Interviewer: The target is an Hpt domain-containing protein from Pseudomonadota, possibly just one domain of it.

Target sequence: MIDLARLGELREEVGSDDLVEAVELFCNEVEETLARIRSEDAGVTIEDFHFLKGSALNIGLSDVGRLCQEAEHEVRDGSLGGLAIQEIEKAFSDSRMALVTELARLNVTGR

Starting binder: SIEERMEILRELRRELQREHSDDYFLILLAKKRKDENGETYYRIFIYVHKIDPEDPENPSVYYKAENVPEEEVDEKVDEFSDIMRELVQ

Predicted complex (target, then binder):
């Protein structure tokens, strides 16, 4: 669900406090993008999923990134399912909860 | 305002990440903080993880972080903007 090795690499490079702030900023970007997609009748584009994938992978949201890549392919094929956005939102919610737990664990250890 | 200058950095990061999403992971933090004396400063850091397609197991990493006093913000925003543009070329 999340890439712990990626997260650990970031923590070693930037420190626990900066990592927490960076994770929050990227999570807010993902949430804003999903909210825009949900509220727009114009539909989602390949570029939207590409952006979500990049943003998610930056902070180790590997399940979200995988789902965004799959959705990108489905848009290209014209086969995007009606539940694709809902599945991404669920994975993001679960992954965000796991990130919060892991960051709290790392802060206890690294402080 | 200083907050508008910080948003310039955040907008540049989003633009560069979108243009280079297959080759780079670019992280920017730009946030107001207070030191131990209660004085305001700005934490600015960038982290760039560039994947070299000819050597994907050895990516290039760049990290820079500074605690920037209010009077230096305009200069540092320009400096970090230039660094981000150079790193993704």
């Amino acid at each position: 669900m999340i890439d712990l090795a990626r997260l650990g690499e970031l923590r070693e490079e930037v420190g626990s406090d900066d990592l927490v702030e960076a994770v929050e900023l990227f999570c807010n970007e993902v949430e804003e993008t999903l909210a825009r997609i949900r509220s727009e009748d114009a539909g989602v584009t390949i570029e939207d999923f590409h952006f979500l994938k990049g943003s998610a992978l930056n902070i180790g949201l590997s399940d979200v990134g995988r789902l965004c890549q799959e959705a990108e392919h489905e848009v290209r094929d014209g086969s995007l399912g009606g539940l694709a956005i809902q599945e991404i939102e669920k994975a993001f919610s679960d992954s965000r909860m796991a990130l919060v737990t892991e960051l709290a664990r790392l802060n206890v250890t690294g402080r | 305002s200083i907050e508008e200058r910080m948003e310039i950095l955040r907008e540049l990061r989003r633009e560069l990440q979108r243009e280079h999403s297959d080759d780079y992971f670019l992280i920017l933090l730009a946030k107001k903080r207070k030191d131990e004396n209660g004085e305001t400063y700005y934490r600015i850091f960038i982290y760039v993880h560039k994947i070299d397609p000819e050597d994907p197991e050895n990516p290039s990493v760049y990290y820079k972080a500074e605690n920037v006093p209010e009077e230096e913000v305009d200069e540092k925003v320009d400096e970090f903007s230039d660094i981000m543009r150079e790193l993704v070329q």

Designer: Every structure and outcome here is a model's prediction of the interface, not a laboratory measurement.

Interviewer: The first step makes two binder replacements, p.Arg18Tyr in helix 1 and p.Phe45Asp in strand 2. What do the old residues touch?

Designer: Arg18 rests on target Phe51, and Phe45 on target Val14 and Asp18. Predicted binding is about unchanged, so the starting design remains the template. Tyr18 keeps Phe51 and hydrogen-bonds to target Asp48, while Asp45 trades its packing for a like charge near target Asp18. Gain and loss may cancel.

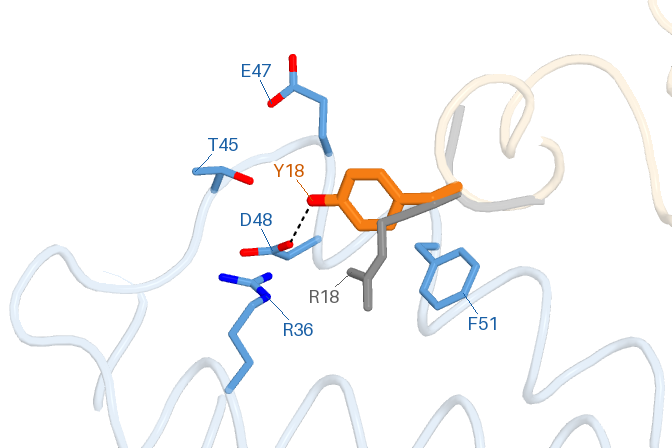
Binder p.Arg18Tyr near target Asp48 and Phe51, with the old side chain gray, the new one orange and target residues blue. These views use one predicted model apiece and draw its polar contacts as dashes; a bond that most other predictions lack is treated as absent in the text.

Interviewer: What about p.Phe25Ala in strand 1 with p.Ser60Glu in strand 3?

Designer: Phe25 lies against target Arg6, Leu57 and Asn58; Ser60 has no lasting contact. The pair scores far above the template and replaces it. Ala25 keeps only Asn58, and Glu60 stays off the interface, but binder Arg13, Asp22 and Arg43 gain packing. The binder may settle differently without the ring, though neither replacement can be credited alone.

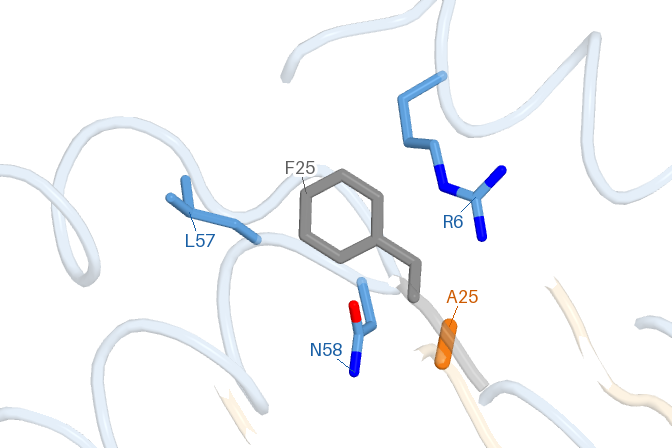
Binder p.Phe25Ala beside target Arg6, Leu57 and Asn58.

Interviewer: How does p.Met6Val in helix 1 do alongside p.Phe45Ile?

Designer: Met6 is off the interface, and Phe45 now packs against target Asp18. Predicted binding is much weaker. Ile45 contacts target Val14 instead, the binder shifts, and its Ala25 loses target Asn58. A branched side chain may be a poor substitute for the flat ring.

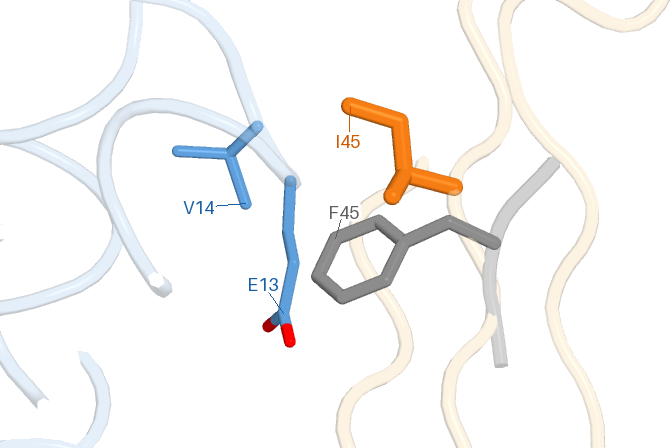
Binder p.Phe45Ile with target Glu13 and Val14.

Interviewer: And p.Arg10Tyr in helix 1 with p.Ala25Glu?

Designer: Arg10 has no regular partner, while Ala25 touches target Asn58. This scores far below the template. Glu25 hydrogen-bonds to Asn58 and meets target Gly54, but the pose moves and binder Arg13 loses its salt bridge to target Glu29. One new hydrogen bond probably cannot repay that disruption.

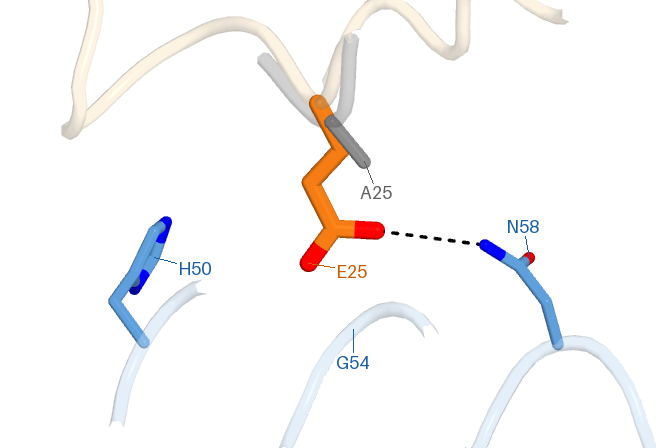
Binder p.Ala25Glu near target His50, Gly54 and Asn58.

Interviewer: Suppose we combine p.His49Lys in strand 2 and p.Tyr63Trp in strand 3.

Designer: His49 hydrogen-bonds to target Arg6. Tyr63 covers target Val14 and hydrogen-bonds to its backbone and to target Asp18. The combination is predicted to be very harmful, and no reliable pose emerges. Tryptophan is bulkier and lacks tyrosine's hydroxyl, a plausible cause, though the lysine's share is unknown.

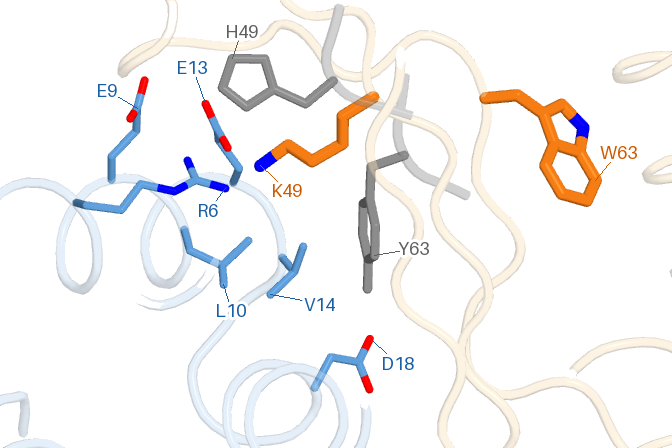
Binder p.His49Lys and p.Tyr63Trp with target Arg6, Glu13, Val14 and Asp18.

Interviewer: What happens with p.Arg14His in helix 1 and p.Ala65Asp in strand 3?

Designer: Arg14 forms a salt bridge with target Glu32, and Ala65 grazes target Asp18. They are predicted to weaken binding greatly. His14 lies on target Phe51, Asp65 has no lasting contact, and the binder shifts. Placing an acid near Asp18 may be part of the cost.

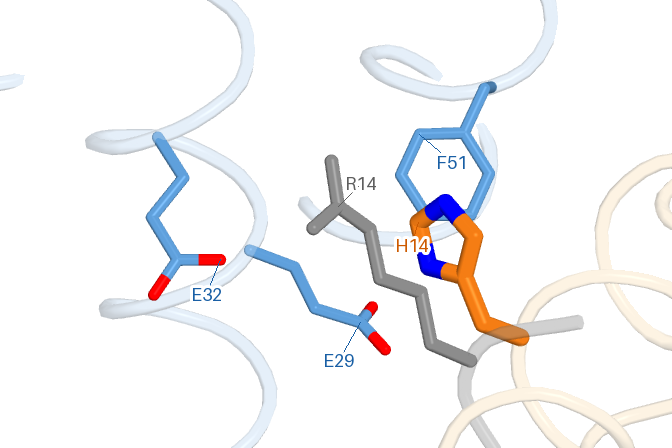
Binder p.Arg14His near target Glu29, Glu32 and Phe51.

Interviewer: Take p.Arg13Val in helix 1 with p.Tyr47Gln in strand 2.

Designer: Arg13 packs against target Leu25 and pairs with target Glu29. Tyr47 spans target Leu10, Glu13 and Val14, hydrogen-bonding to Glu13. The variant scores far below the template, with no dependable placement. Valine cannot form the salt bridge and glutamine lacks the broad ring, so two anchors probably go at once.

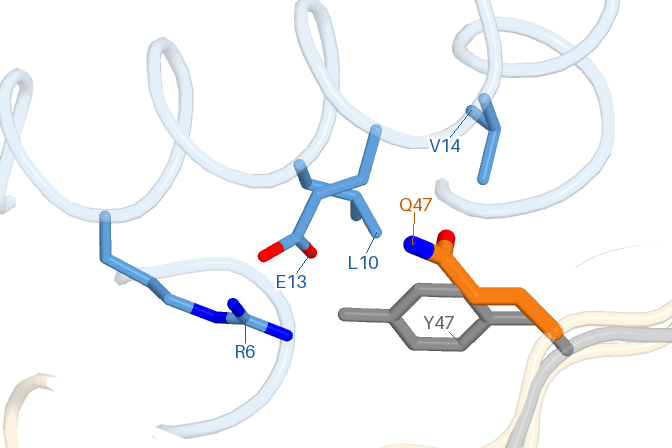
Binder p.Tyr47Gln by target Arg6, Leu10, Glu13 and Val14.

Interviewer: How about p.Leu29Glu in strand 1 with p.Phe45Tyr?

Designer: Leu29 sits against target Glu21, and Phe45 against target Asp18. Predicted binding is far weaker, and the model cannot place the binder confidently. Binder Glu29 would face an acidic patch, so repulsion is a likely contributor, though the added hydroxyl at 45 could also interfere.

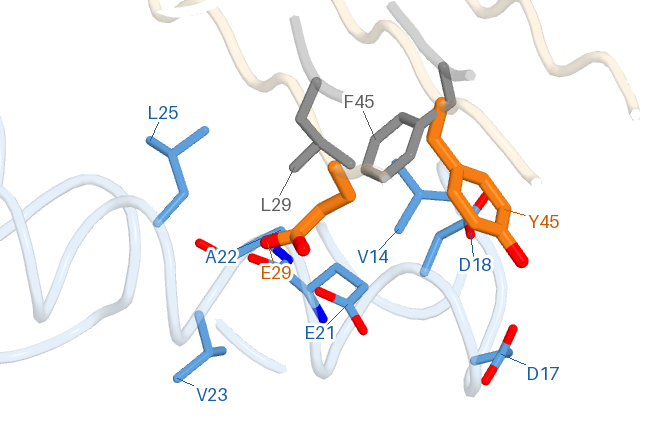
Binder p.Leu29Glu and p.Phe45Tyr near target Asp18, Glu21 and Leu25.

Interviewer: What do p.Arg18Lys and p.Ala25Gly do?

Designer: In this template Arg18 packs on target Phe51 and pairs with target Asp48, close to the like-charged target Arg36. Ala25 contacts target Asn58. The step is predicted to be harmful. Lys18 keeps Phe51 but loses the salt bridge, and Gly25 only brushes Asn58. Glycine may also loosen the strand.

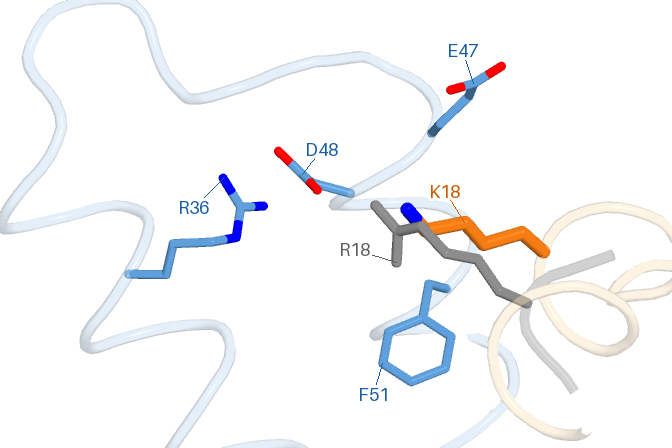
Binder p.Arg18Lys with target Arg36, Asp48 and Phe51.

Interviewer: And if p.Phe45Ile is paired with p.His49Lys?

Designer: Phe45 starts on target Asp18, and His49 bonded to target Arg6. This scores below the template. Lys49, though near Arg6's positive charge, forms salt bridges with target Glu9 and Glu13. Ile45 again goes to target Val14 and the pose again shifts, which casts suspicion on the isoleucine.

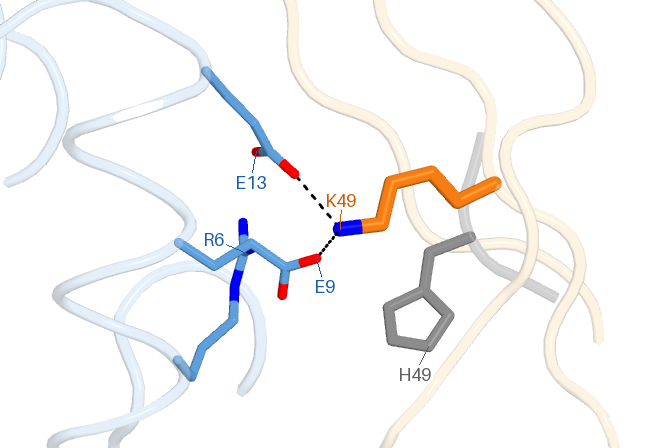
Binder p.His49Lys among target Arg6, Glu9 and Glu13.

Interviewer: What of p.Asp22Lys in helix 1 with p.Leu26Val in strand 1?

Designer: Asp22 packs and hydrogen-bonds with target His50, while Leu26 skims target Leu25 and Phe26. Predicted binding is weaker. Lys22 hardly reaches His50, Val26 only skims Phe26, and binder Lys31 loses its salt bridge to target Glu21. Reversing the charge at 22 probably removes a useful polar partner for His50.

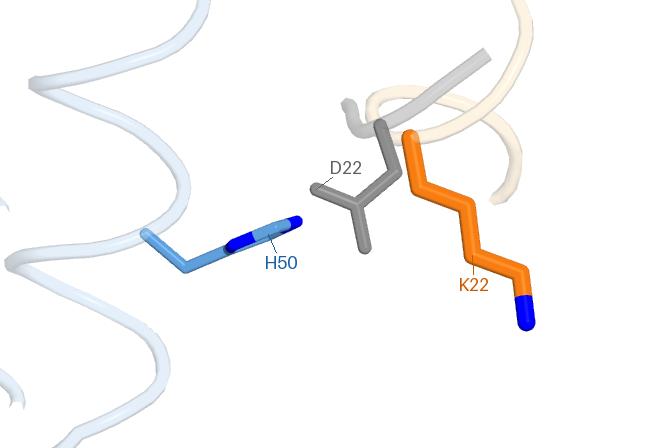
Binder p.Asp22Lys beside target His50.

Interviewer: Consider p.Arg14Gln with p.Leu29Met.

Designer: Arg14 pairs with target Glu32, and Leu29 rests on target Glu21. These replacements are predicted to strengthen binding, and both enter the template. Gln14 only grazes target Glu29 and Glu32, so that salt bridge seems dispensable. Met29 reaches target Leu25 as well as Glu21; its flexible, nonpolar chain may fill the space better.

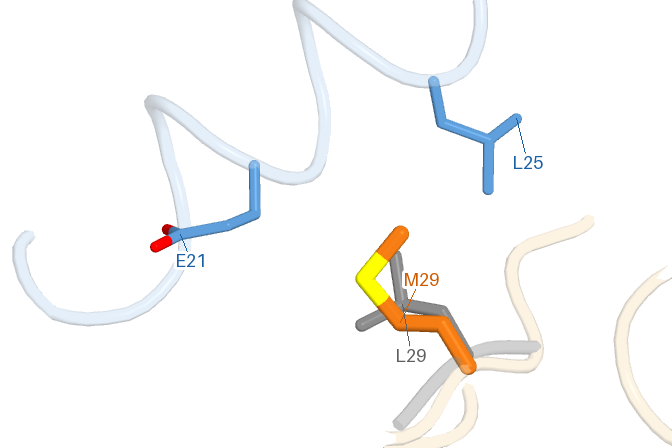
Binder p.Leu29Met with target Glu21 and Leu25.

Interviewer: Where does p.Ala25Tyr with p.His49Lys leave us?

Designer: Ala25 touches target Asn58, and His49 now makes only faint contact with target Arg6, Glu9 and Glu13. The pair scores above the template and is carried forward. Tyr25 packs on target Arg6, Leu57 and Asn58, as the original phenylalanine did, so small size is evidently no requirement. Lys49 bridges to Glu9 and Glu13, which may outweigh repulsion from Arg6. Its earlier setbacks may therefore have come from the accompanying replacements.

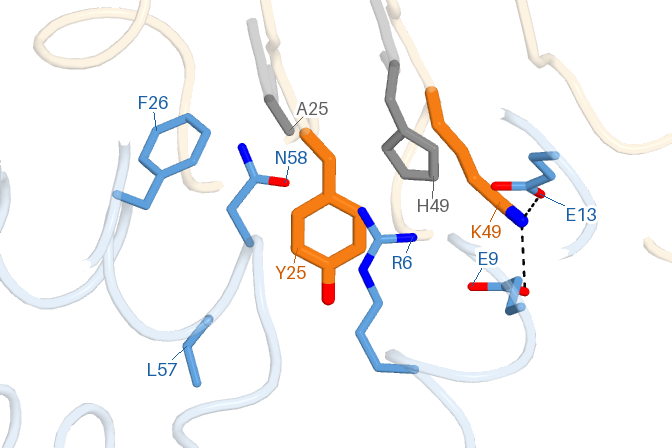
Binder p.Ala25Tyr and p.His49Lys with target Arg6, Glu9, Glu13, Leu57 and Asn58.

Interviewer: How do p.Tyr47Ala and p.Tyr63Phe fare?

Designer: Tyr47 covers target Arg6, Leu10, Glu13 and Val14, hydrogen-bonding to Arg6 and Glu13. Tyr63 lies on Val14, bonded to its backbone and to target Asp18. The step is predicted to weaken binding sharply. Ala47 keeps no lasting contact, and Phe63 packs on Glu13 and Val14 without the hydrogen bonds. Both ring area and hydroxyls probably matter here.

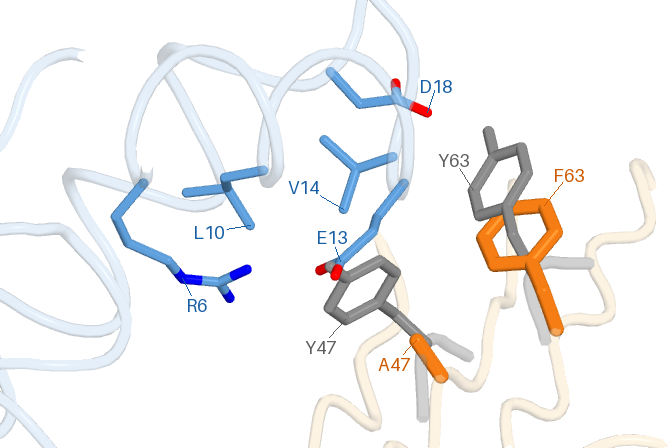
Binder p.Tyr47Ala and p.Tyr63Phe near target Arg6, Leu10, Glu13, Val14 and Asp18.

Interviewer: What about p.Glu19Lys in helix 1 together with p.Phe45Ile?

Designer: Glu19 has no steady partner, and Phe45 packs against target Asp18. Predicted binding is much weaker. Lys19 brushes target Glu47 and His50, Ile45 moves to target Val14, and the binder shifts. All three isoleucine variants move the pose, suggesting that the ring helps set the binder's position.

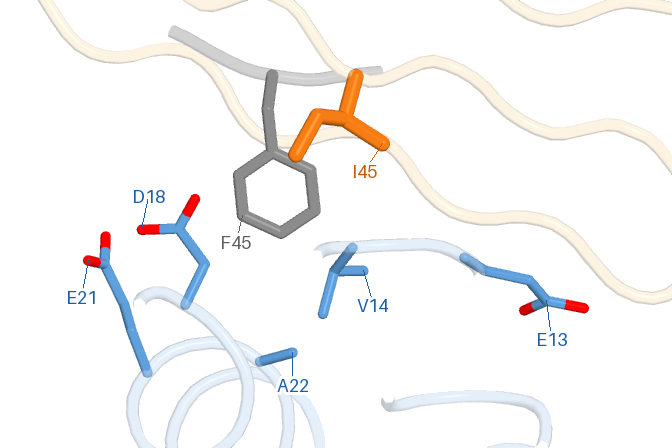
Binder p.Phe45Ile near target Val14, Asp18 and Ala22.

Interviewer: And p.Glu19Lys with p.Arg5Lys, also in helix 1?

Designer: Neither old residue holds a contact with the target. The variant scores below the template. Lys5 stays clear and Lys19 grazes target His50. Binder Ser21 rearranges against His50, and binder Gln17 loses hydrogen bonds to target Ser55 and the Phe51 backbone. Any effect seems indirect.

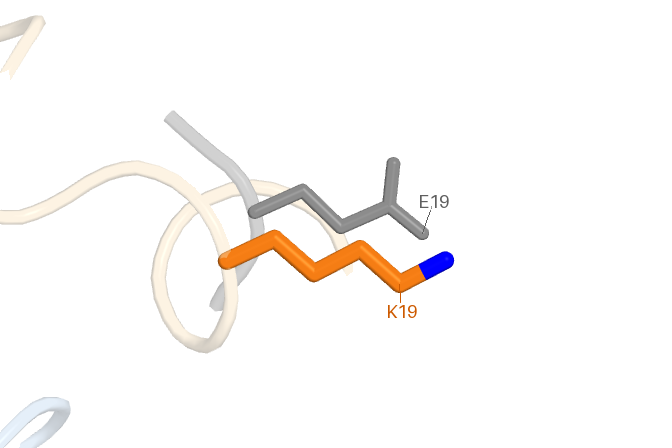
Binder p.Glu19Lys, with no target residue close enough to draw.

Interviewer: What comes of p.Ile46Leu in strand 2 and p.Glu66Ala in strand 3?

Designer: Both old residues are off the interface. The pair is predicted to be harmful. The new residues make no lasting contact either, yet binder Gln17 loses the same hydrogen bonds. Direct contacts don't explain this; leucine's lower preference for strands might contribute.

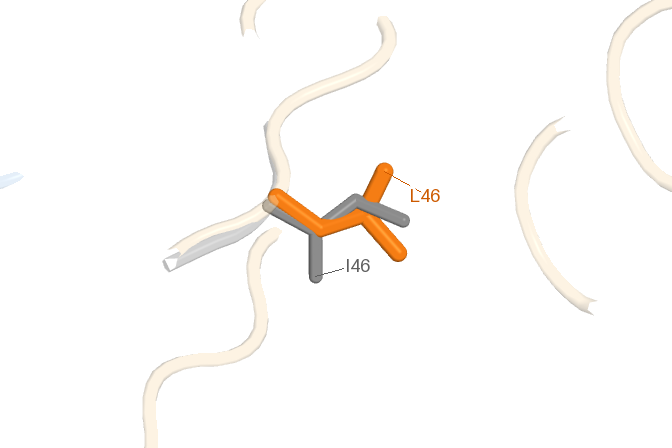
Binder p.Ile46Leu, with no target residue near enough to show.

Interviewer: How does helix 1 respond to p.Arg18Pro and p.Asp22Glu?

Designer: Arg18 rests on target Phe51, and Asp22 now forms a salt bridge with target Lys53. This scores far below the template. Position 18 gains a backbone hydrogen bond to target His50, but Glu22 scarcely reaches Lys53, and binder Gln17 loses its hold on Phe51. Proline probably distorts the helix.

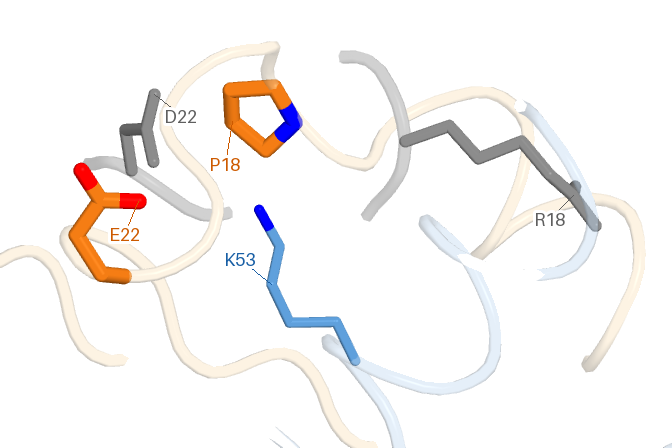
Binder p.Arg18Pro and p.Asp22Glu with target Lys53.

Interviewer: Which design comes out best overall?

Designer: The template carrying p.Arg14Gln, p.Phe25Tyr, p.Leu29Met, p.His49Lys and p.Ser60Glu. It scores far above the start, with a confidently predicted interface.

Final binder: SIEERMEILRELRQELQREHSDDYYLILMAKKRKDENGETYYRIFIYVKKIDPEDPENPEVYYKAENVPEEEVDEKVDEFSDIMRELVQ

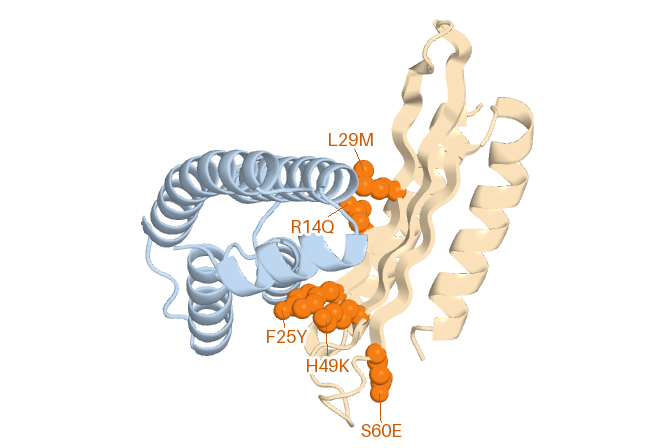
The final complex, with the target pale blue, the binder pale orange and side chains that differ from the start as orange spheres.

Interviewer: So what does this target want from a binder?

Designer: Every step changes two residues, so these preferences are inferred. On the binder's sheet, the predictions favor tyrosines at 47 and 63, covering the target's Leu10 to Val14 stretch and hydrogen-bonding around it, with Phe45 against target Asp18. Nonpolar Ile27 and Met29 cover target Ala22, Leu25 and Phe26. Position 25, by target Asn58, accepts alanine or tyrosine, while the glycine and glutamate variants score lower.

Positive side chains suit the target's acids: binder Arg13 for Glu29, Lys31 and Arg33 for Glu21, Arg43 for Asp18, and Lys49 for Glu9 and Glu13. Along binder helix 1, Gln14, Gln17 and Arg18 surround target Phe51, while short, polar Ser21 and Asp22 meet target His50 and Lys53.

The predictions argue against replacing either tyrosine at 47 or 63, against isoleucine at 45, an acid at 29 or proline in the helix, and against assuming that positions off the interface are free to change.